Mutational analysis of a minibinder against a HAD-IA family hydrolase

The target was a HAD-IA family hydrolase from an unclassified Lactococcus.

Target sequence: MKKTLLFDMDGTLIESHVGILNSLKYMFEQLKLPVPPDFELMRFVGPPLEQSLEEGYQMRGQALENAVALFRSHYREVGIYQNHLYEGIPTLLKNLKALDYRLYVATSKPTLAATEIAKRLDIAPYFTEIVGSSPLHKTKADVIGAILAAENRADCLMIGDTKFDILGANAQKLDSIGVLYGYGNQAELLAAGATKIASKVTDLLNVIESDKG

Starting binder sequence: SFREKFEGMSFEELIEELKELAKETKKQVHRRAFLELAKKAAEASDPAEKEEYRKLIIETLTFFREEQEAAQ

A model of the two together, with the target as the first chain:
């Protein structure tokens, strides 16, 4: 049974898209670019911001750096407060700690932002470490790999809501649980190779402890 | 800017800056990553490899020093 759990943040622990979308809208406005509709902006929730801007908007070099800086300035002042825990998360984390699980956050969000949110929402103490993106850890696979330097891979399980979480886990040879209450969907998670699926926060403990895929 | 400061440093100076950042860093994942990068950069002998480490060190130092400044 796996006793070390790696949680994604956006779409898994917190409902956070409002703050992300508002900061993206600010970024596009400041760059004097047309602001995409919300459904296109939702594609930024999950993967690293830099990756989405490079792949979706072909931003490189100084243009990429400027865009990221604009997003982060607004996120730091405004967007970082526009989120909340999914219902049931505090109870889940409390129960997992009572069962001697070791918990990590593995997020595409920069570590500082993730840490500040976790402190404000009173969940930071449950986690051995909160690990986010940086130049050294640009992908979800990199973030997971950084955690694995301190943990036994065979005891680790990734929990996330989008295909990026599942693909990151696969690259690091971890089993995964795809959750359906976040920003991805079941077809996407299964196609990416999720080991198990959990429909609701209240199902997670049972799925975590299940031997069935 | 931090980037301009670091771009003006020698390779050896950049390695020492990264070790100094590691001493200041409380998060073990980051501290471990900085020290591993510094070690690999110091051991590099191929000029192309050294240039890749130089770029990554500058990017890393810039990012984390800006994060530290913003957090204050």
């Amino acid at each position: 049974m796996k006793k070390t759990l790696l949680f994604d943040m956006d779409g898994t622990l917190i409902e956070s898209h409002v703050g992300i979308l508002n900061s993206l809208k600010y970024m596009f406005e400041q760059l004097k670019l047309p602001v995409p509709p919300d459904f296109e902006l939702m594609r930024f929730v999950g993967p690293p911001l830099e990756q989405s801007l490079e792949e979706g908007y072909q931003m490189r070099g100084q243009a990429l750096e400027n865009a990221v800086a604009l997003f982060r300035s607004h996120y730091r002042e405004v967007g970082i407060y526009q989120n909340h825990l999914y219902e049931g998360i505090p109870t889940l984390l409390k129960n997992l700690k009572a069962l001697d699980y070791r918990l990590y956050v593995a997020t595409s969000k920069p570590t500082l932002a993730a840490t500040e949110i976790a402190k404000r929402l009173d969940i930071a103490p449950y986690f051995t470490e909160i690990v986010g993106s940086s130049p050294l850890h640009k992908t979800k696979a990199d973030v997971i790999g950084a955690i694995l330097a301190a943990e036994n891979r065979a005891d680790c399980l990734m929990i996330g809501d989008t295909k990026f979480d599942i693909l990151g886990a696969n690259a690091q040879k971890l089993d995964s649980i795809g959750v359906l209450y976040g920003y991805g969907n079941q077809a996407e998670l299964l196609a990416a190779g999720a080991t198990k699926i959990a429909s609701k926060v209240t199902d997670l403990l049972n799925v975590i402890e299940s031997d069935k895929g | 800017s931090f980037r301009e400061k670091f771009e003006g440093m020698s390779f050896e100076e950049l390695i020492e800056e990264l070790k100094e950042l590691a001493k200041e860093t409380k998060k073990q994942v980051h501290r471990r990553a900085f020290l591993e990068l510094a070690k690999k950069a110091a051991e590099a002998s191929d000029p192309a490899e050294k240039e890749e480490y130089r770029k990554l060190i500058i990017e890393t130092l810039t990012f984390f020093r800006e994060e530290q400044e913003a957090a204050q």

Every structure and outcome below reflects a prediction of the interface, and none was measured in a laboratory.

The first mutant carried p.Arg3Lys in binder helix 1, where the arginine only grazed target Glu65. It was predicted to perform on par with the starting design, which remained the incumbent, or best design so far. The lysine was equally peripheral, which probably explained why exchanging one positive side chain for another mattered little.

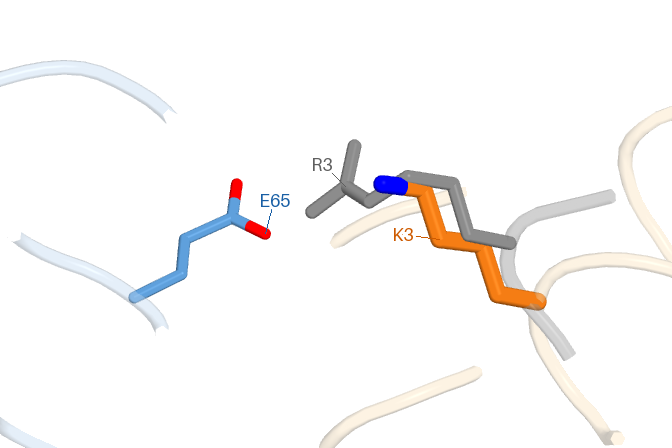
Binder p.Arg3Lys is shown with target Glu65, with the old side chain in gray, the new one in orange and the target in blue. In every panel, a dashed line is a polar contact in that particular model; the discussion ignores those that don't recur across predictions.

The mutation p.Phe63Trp enlarged a ring in binder helix 4 that lay against target Ser134 and Pro135. It was expected to leave the binder less able to bind, and was discarded. The complex could not be modelled reliably, possibly because the indole was too bulky for the space beside this target loop.

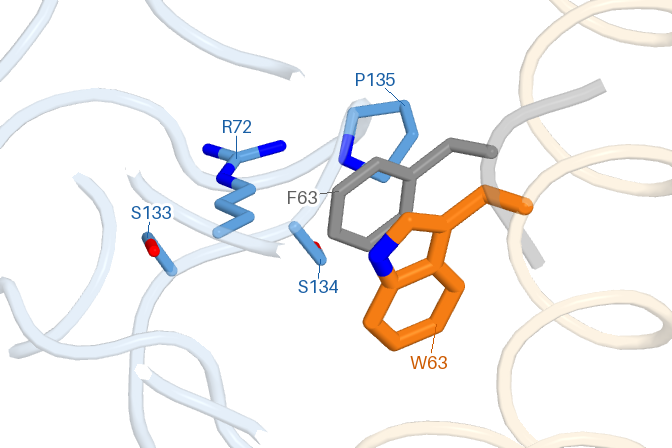
Binder p.Phe63Trp is shown with target Arg72, Ser133, Ser134 and Pro135.

In the same helix, p.Leu56Lys replaced a leucine that rested on target Leu136. Compared with the incumbent, it produced looser predicted binding and was dropped. The lysine lost Leu136 and only brushed target Pro135, suggesting that a charged side chain was a poor partner for this nonpolar patch.

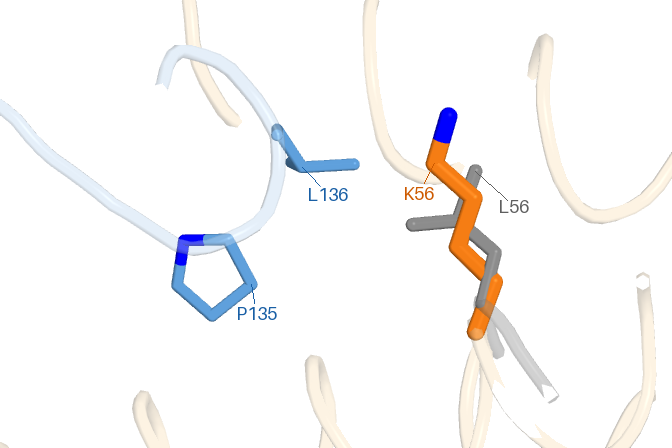
Binder p.Leu56Lys is shown with target Pro135 and Leu136.

The mutation p.Glu59Ala truncated a helix 4 glutamate that contacted target Pro135 and formed a salt bridge with target Lys138. Computed binding showed essentially no change, and the incumbent stood. Alanine kept the Pro135 contact without the salt bridge, so the charge pair appeared to contribute little.

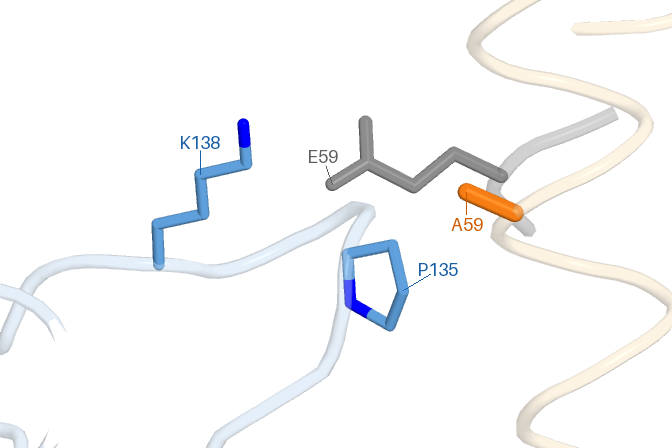
Binder p.Glu59Ala is shown with target Pro135 and Lys138.

With p.Phe63Glu, an acidic side chain replaced the ring on target Ser134 and Pro135. The prediction was a far worse binder, which was rejected. No dependable binding arrangement emerged. Aromatic rings stack well against proline, and a carboxylate presumably gave up that packing while being costly to withdraw from water.

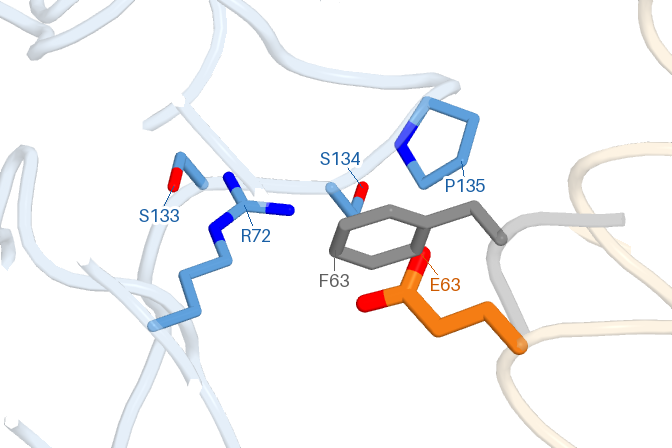
Binder p.Phe63Glu is shown with target Arg72, Ser133, Ser134 and Pro135.

In binder helix 3, p.Ala33Ile enlarged a residue in marginal contact with target Leu136 and His137. The mutant was predicted to perform far worse than the incumbent, and alanine was retained. Its placement on the target was uncertain. One plausible reading was that the helix approached the target loop too closely to admit a branched side chain.

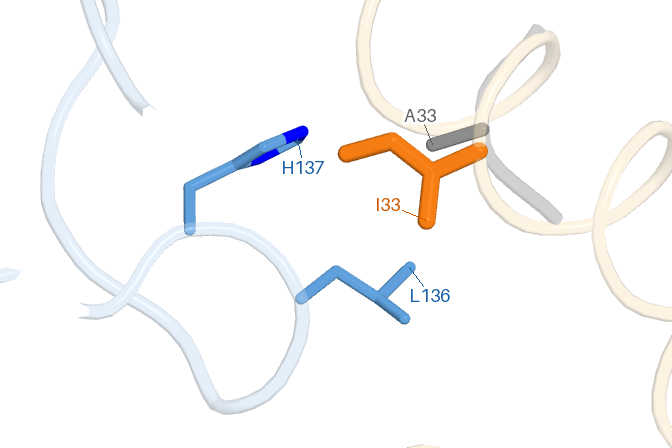
Binder p.Ala33Ile is overlaid on the earlier design's pose, with target Leu136 and His137.

The next mutant combined p.Arg32Phe, p.Phe63Ile and p.Ala70Leu. Binder Arg32 had hydrogen-bonded to the backbone of target Ala146 and touched target Ala149, Phe63 had covered target Ser134 and Pro135, and Ala70 had met target Arg76. The combination was expected to leave the binder far less able to bind, and was set aside. It yielded no credible complex. Loss of the ring at position 63 was a reasonable suspect, but the three effects could not be separated.

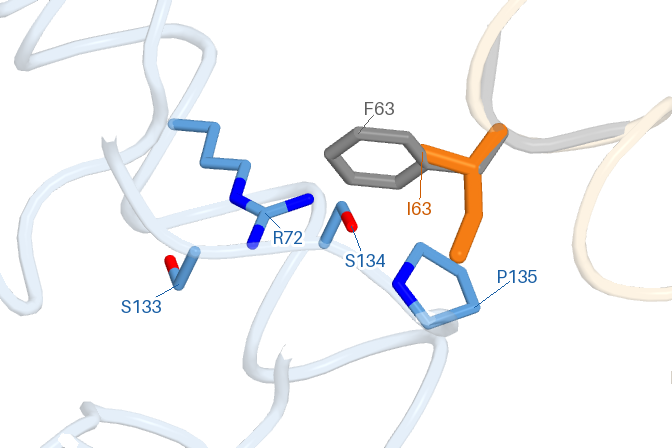
Binder p.Phe63Ile is overlaid on the earlier design's pose, with target Arg72, Ser133, Ser134 and Pro135.

The single mutation p.Phe63Ser put a small polar residue in place of the ring against target Ser134 and Pro135. It produced much looser modelled binding than the incumbent and was not kept. The binder had no well-defined position, and serine was probably too short to replace the ring's packing surface.

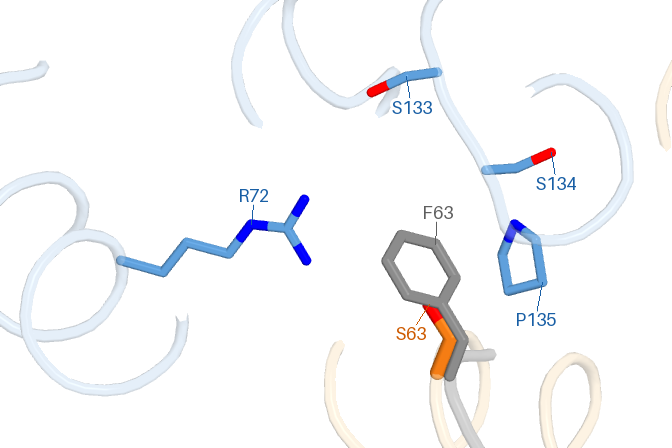
Binder p.Phe63Ser is shown with target Arg72, Ser133, Ser134 and Pro135.

Two helix 4 mutations, p.Glu59Asp and p.Phe64Asn, came together. The glutamate had engaged target Pro135 and Lys138, and the phenylalanine had leaned on target Ser134. Computed binding increased, and this mutant became the incumbent. Asp59 kept Pro135 but lost the salt bridge, while Asn64 made no consistent contact. Elsewhere, binder Lys27 moved from target Thr111 to Glu129, binder Val29 reached target Ile147, and binder His30 gained a backbone hydrogen bond to Glu129. Binder Phe34 and Thr60 both lost target Leu136. The gain may have come from this resettling of the interface, and neither mutation could be credited alone.

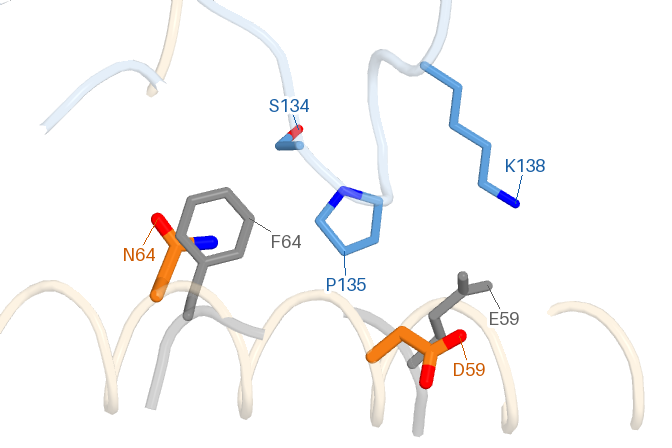
Binder p.Glu59Asp and p.Phe64Asn are shown with target Ser134, Pro135 and Lys138.

The pair p.Ala33Pro and p.Phe63Leu altered the alanine bordering target Leu136 and His137 and the ring on target Ser134 and Pro135. The result was a far worse predicted binder, and neither was carried forward. No trustworthy contacts could be assigned. Proline may have distorted helix 3, and leucine lacked a flat aromatic face, so either or both could have been responsible.

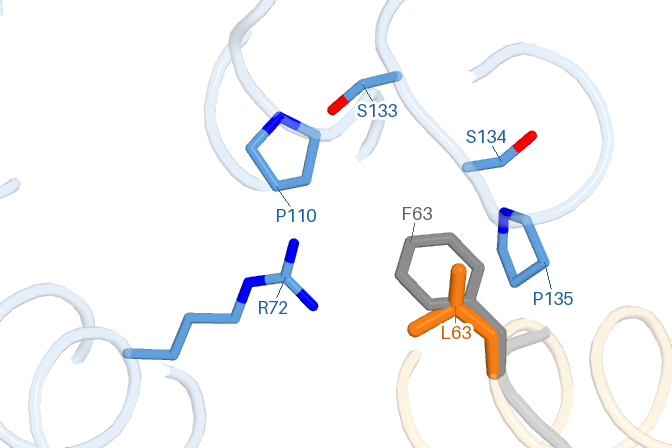
Binder p.Phe63Leu is overlaid on the earlier design's pose, with target Arg72, Pro110, Ser133, Ser134 and Pro135.

Another mutant joined p.Gln28Pro with p.Glu67Met. Binder Gln28 had made a backbone hydrogen bond to Glu129 in a target strand, and binder Glu67 had lain against target Leu112. The mutant was predicted to perform far worse than the incumbent and was discarded. Its binding mode was unresolved. Proline has no amide hydrogen and restricts the main chain, so it might have disrupted bonding to the strand, although this mutant did not isolate that effect.

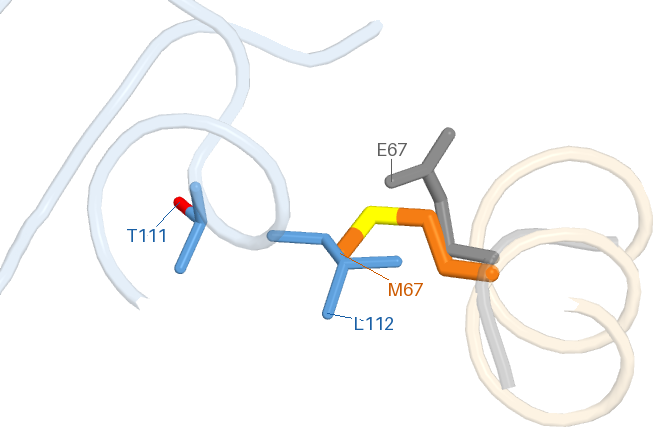
Binder p.Glu67Met is overlaid on the earlier design's pose, with target Thr111 and Leu112.

The mutation p.Phe63Tyr added a hydroxyl to the ring contacting target Ser134 and Pro135. It was expected to leave the binder better able to bind, and was adopted. Tyr63 preserved both contacts and added a hydrogen bond to the backbone of target Ser133. Unlike the earlier replacements here, tyrosine kept the shape of phenylalanine, which probably let it gain a polar partner without sacrificing packing.

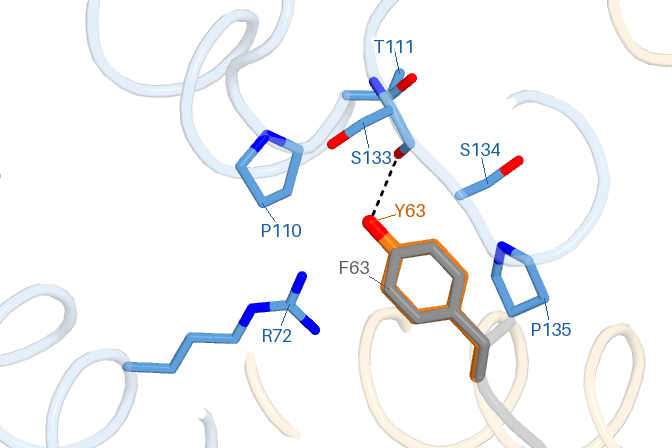
Binder p.Phe63Tyr is shown with target Arg72, Pro110, Thr111, Ser133, Ser134 and Pro135.

A triple mutant introduced p.Lys27Gly, p.His30Tyr and the reversion p.Asn64Phe. Lys27, in a binder loop, had bonded to the backbone of target Thr128 and touched Glu129. Binder His30 had contacted target Thr111, Glu129 and Val131, hydrogen-bonding to the first two, while Asn64 had no stable partner. Together the mutations produced tighter predicted binding, giving a new incumbent.

Gly27 only skimmed Glu129. Tyr30 kept Thr111, Val131 and the backbone bond to Glu129, and gained contact with target His137 and a hydrogen bond to the backbone of target Gly132. Phe64 returned to target Ser134. Binder Leu56 gained target Pro135, binder Thr60 regained target Leu136, and binder Tyr63 bonded to the Thr111 backbone, while binder Glu67 lost a salt bridge with target Arg76. Fuller coverage of the target loop plausibly helped, but each mutation's share was unknown.

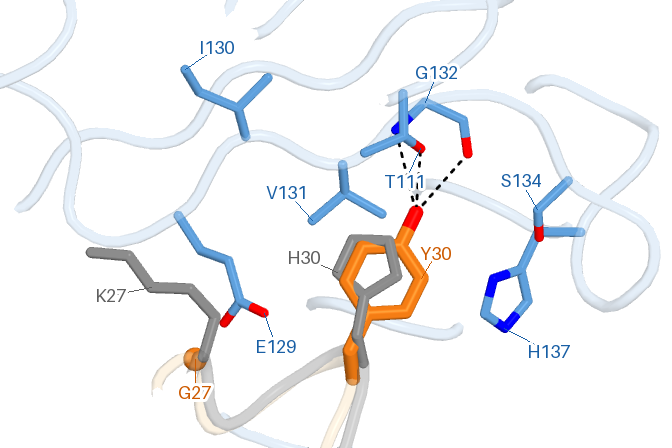
Binder p.His30Tyr and p.Lys27Gly are shown with target Thr111, Glu129, Ile130, Val131, Gly132, Ser134 and His137.

Next, p.Glu67Met was made alone, replacing a glutamate that touched target Leu112 and hydrogen-bonded to its backbone. Computed binding increased, and the mutation was kept. Met67 packed against target Thr111 and Leu112, and binder Tyr63 gained a hydrogen bond to the Leu112 backbone. A flexible nonpolar side chain appeared to suit this end of the target helix. The result also pointed to Pro28 as the problem in the earlier pair, although the incumbent had since changed.

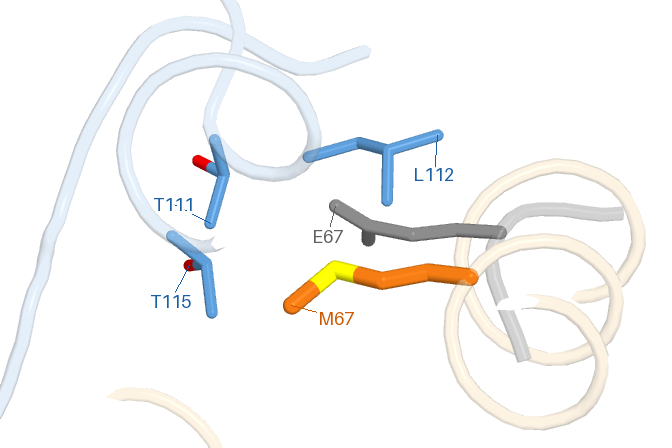
Binder p.Glu67Met is shown with target Thr111, Leu112 and Thr115.

In helix 3, p.Tyr30Phe was paired with p.Arg32Tyr. Besides its packing, binder Tyr30 had hydrogen-bonded to target Thr111 and Gly132, while binder Arg32 had rested on target Ala149 and Ala150 and bonded to the Ala149 backbone. The prediction was no appreciable change in binding, so the incumbent stayed. Those hydrogen bonds disappeared, but Phe30 packed against target Thr111, Glu129, Val131 and His137 and kept the backbone bond to Glu129, and Tyr32 covered both alanines. Packing thus seemed to matter more than side-chain hydrogen bonds here, unless opposing effects had cancelled.

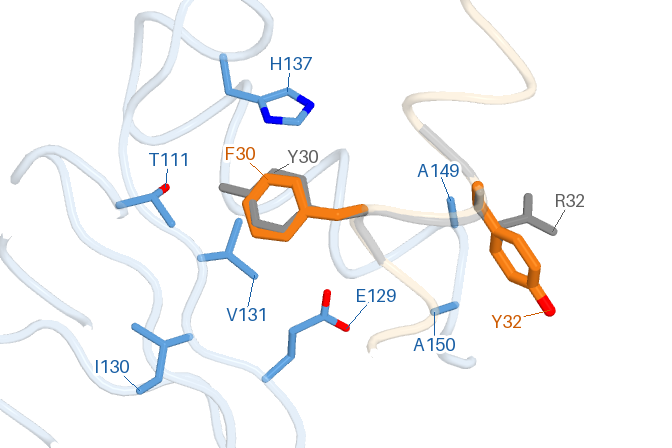
Binder p.Tyr30Phe and p.Arg32Tyr are shown with target Thr111, Glu129, Ile130, Val131, His137, Ala149 and Ala150.

The mutation p.Phe64Tyr added a hydroxyl to the ring beside target Ser134. This mutant was predicted to perform worse than the incumbent and was rejected. Tyr64 held no persistent contact, perhaps because the hydroxyl displaced the ring. Lost contact was an incomplete explanation, since Asn64 had also lacked a partner in an earlier, improved mutant.

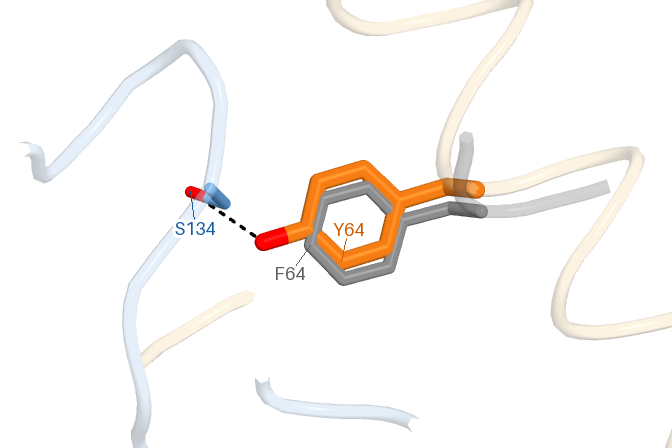
Binder p.Phe64Tyr is shown with target Ser134.

The best design overall carried p.Lys27Gly, p.His30Tyr, p.Glu59Asp, p.Phe63Tyr and p.Glu67Met. It was predicted to bind far better than the starting design, and its interface was modelled with confidence.

Final binder sequence: SFREKFEGMSFEELIEELKELAKETKGQVYRRAFLELAKKAAEASDPAEKEEYRKLIIDTLTYFREMQEAAQ

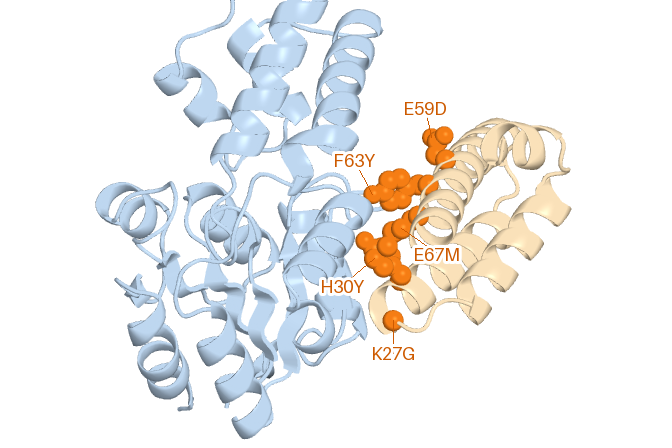
The final complex is shown with the target in pale blue, the binder in pale orange and the side chains that differ from the start as orange spheres.

Taken together, the predictions favored a binder that engaged the target with two helices. In helix 3, binder residues 28 to 30 made backbone hydrogen bonds to target Glu129, and Val29 supplied a compact nonpolar side chain against target Tyr104, Val131, Ala146 and Ile147. An aromatic ring at binder position 30 spanned target Thr111, Val131 and His137, and either arginine or tyrosine at 32 covered target Ala149 and Ala150. In helix 4, the predictions favored leucine at 56 against target Pro135 and Leu136, phenylalanine over tyrosine at 64, and methionine at 67 against target Thr111 and Leu112. At 63 they favored tyrosine, with its ring on target Ser134 and Pro135 and hydrogen bonds to the target backbone. A salt bridge from position 59 appeared dispensable. The predictions argued against lysine at 56, isoleucine at 33, and small, acidic or oversized residues at 63. Prolines in helix 3 and aliphatic residues at 63 also looked best avoided, though that evidence came only from combined mutations.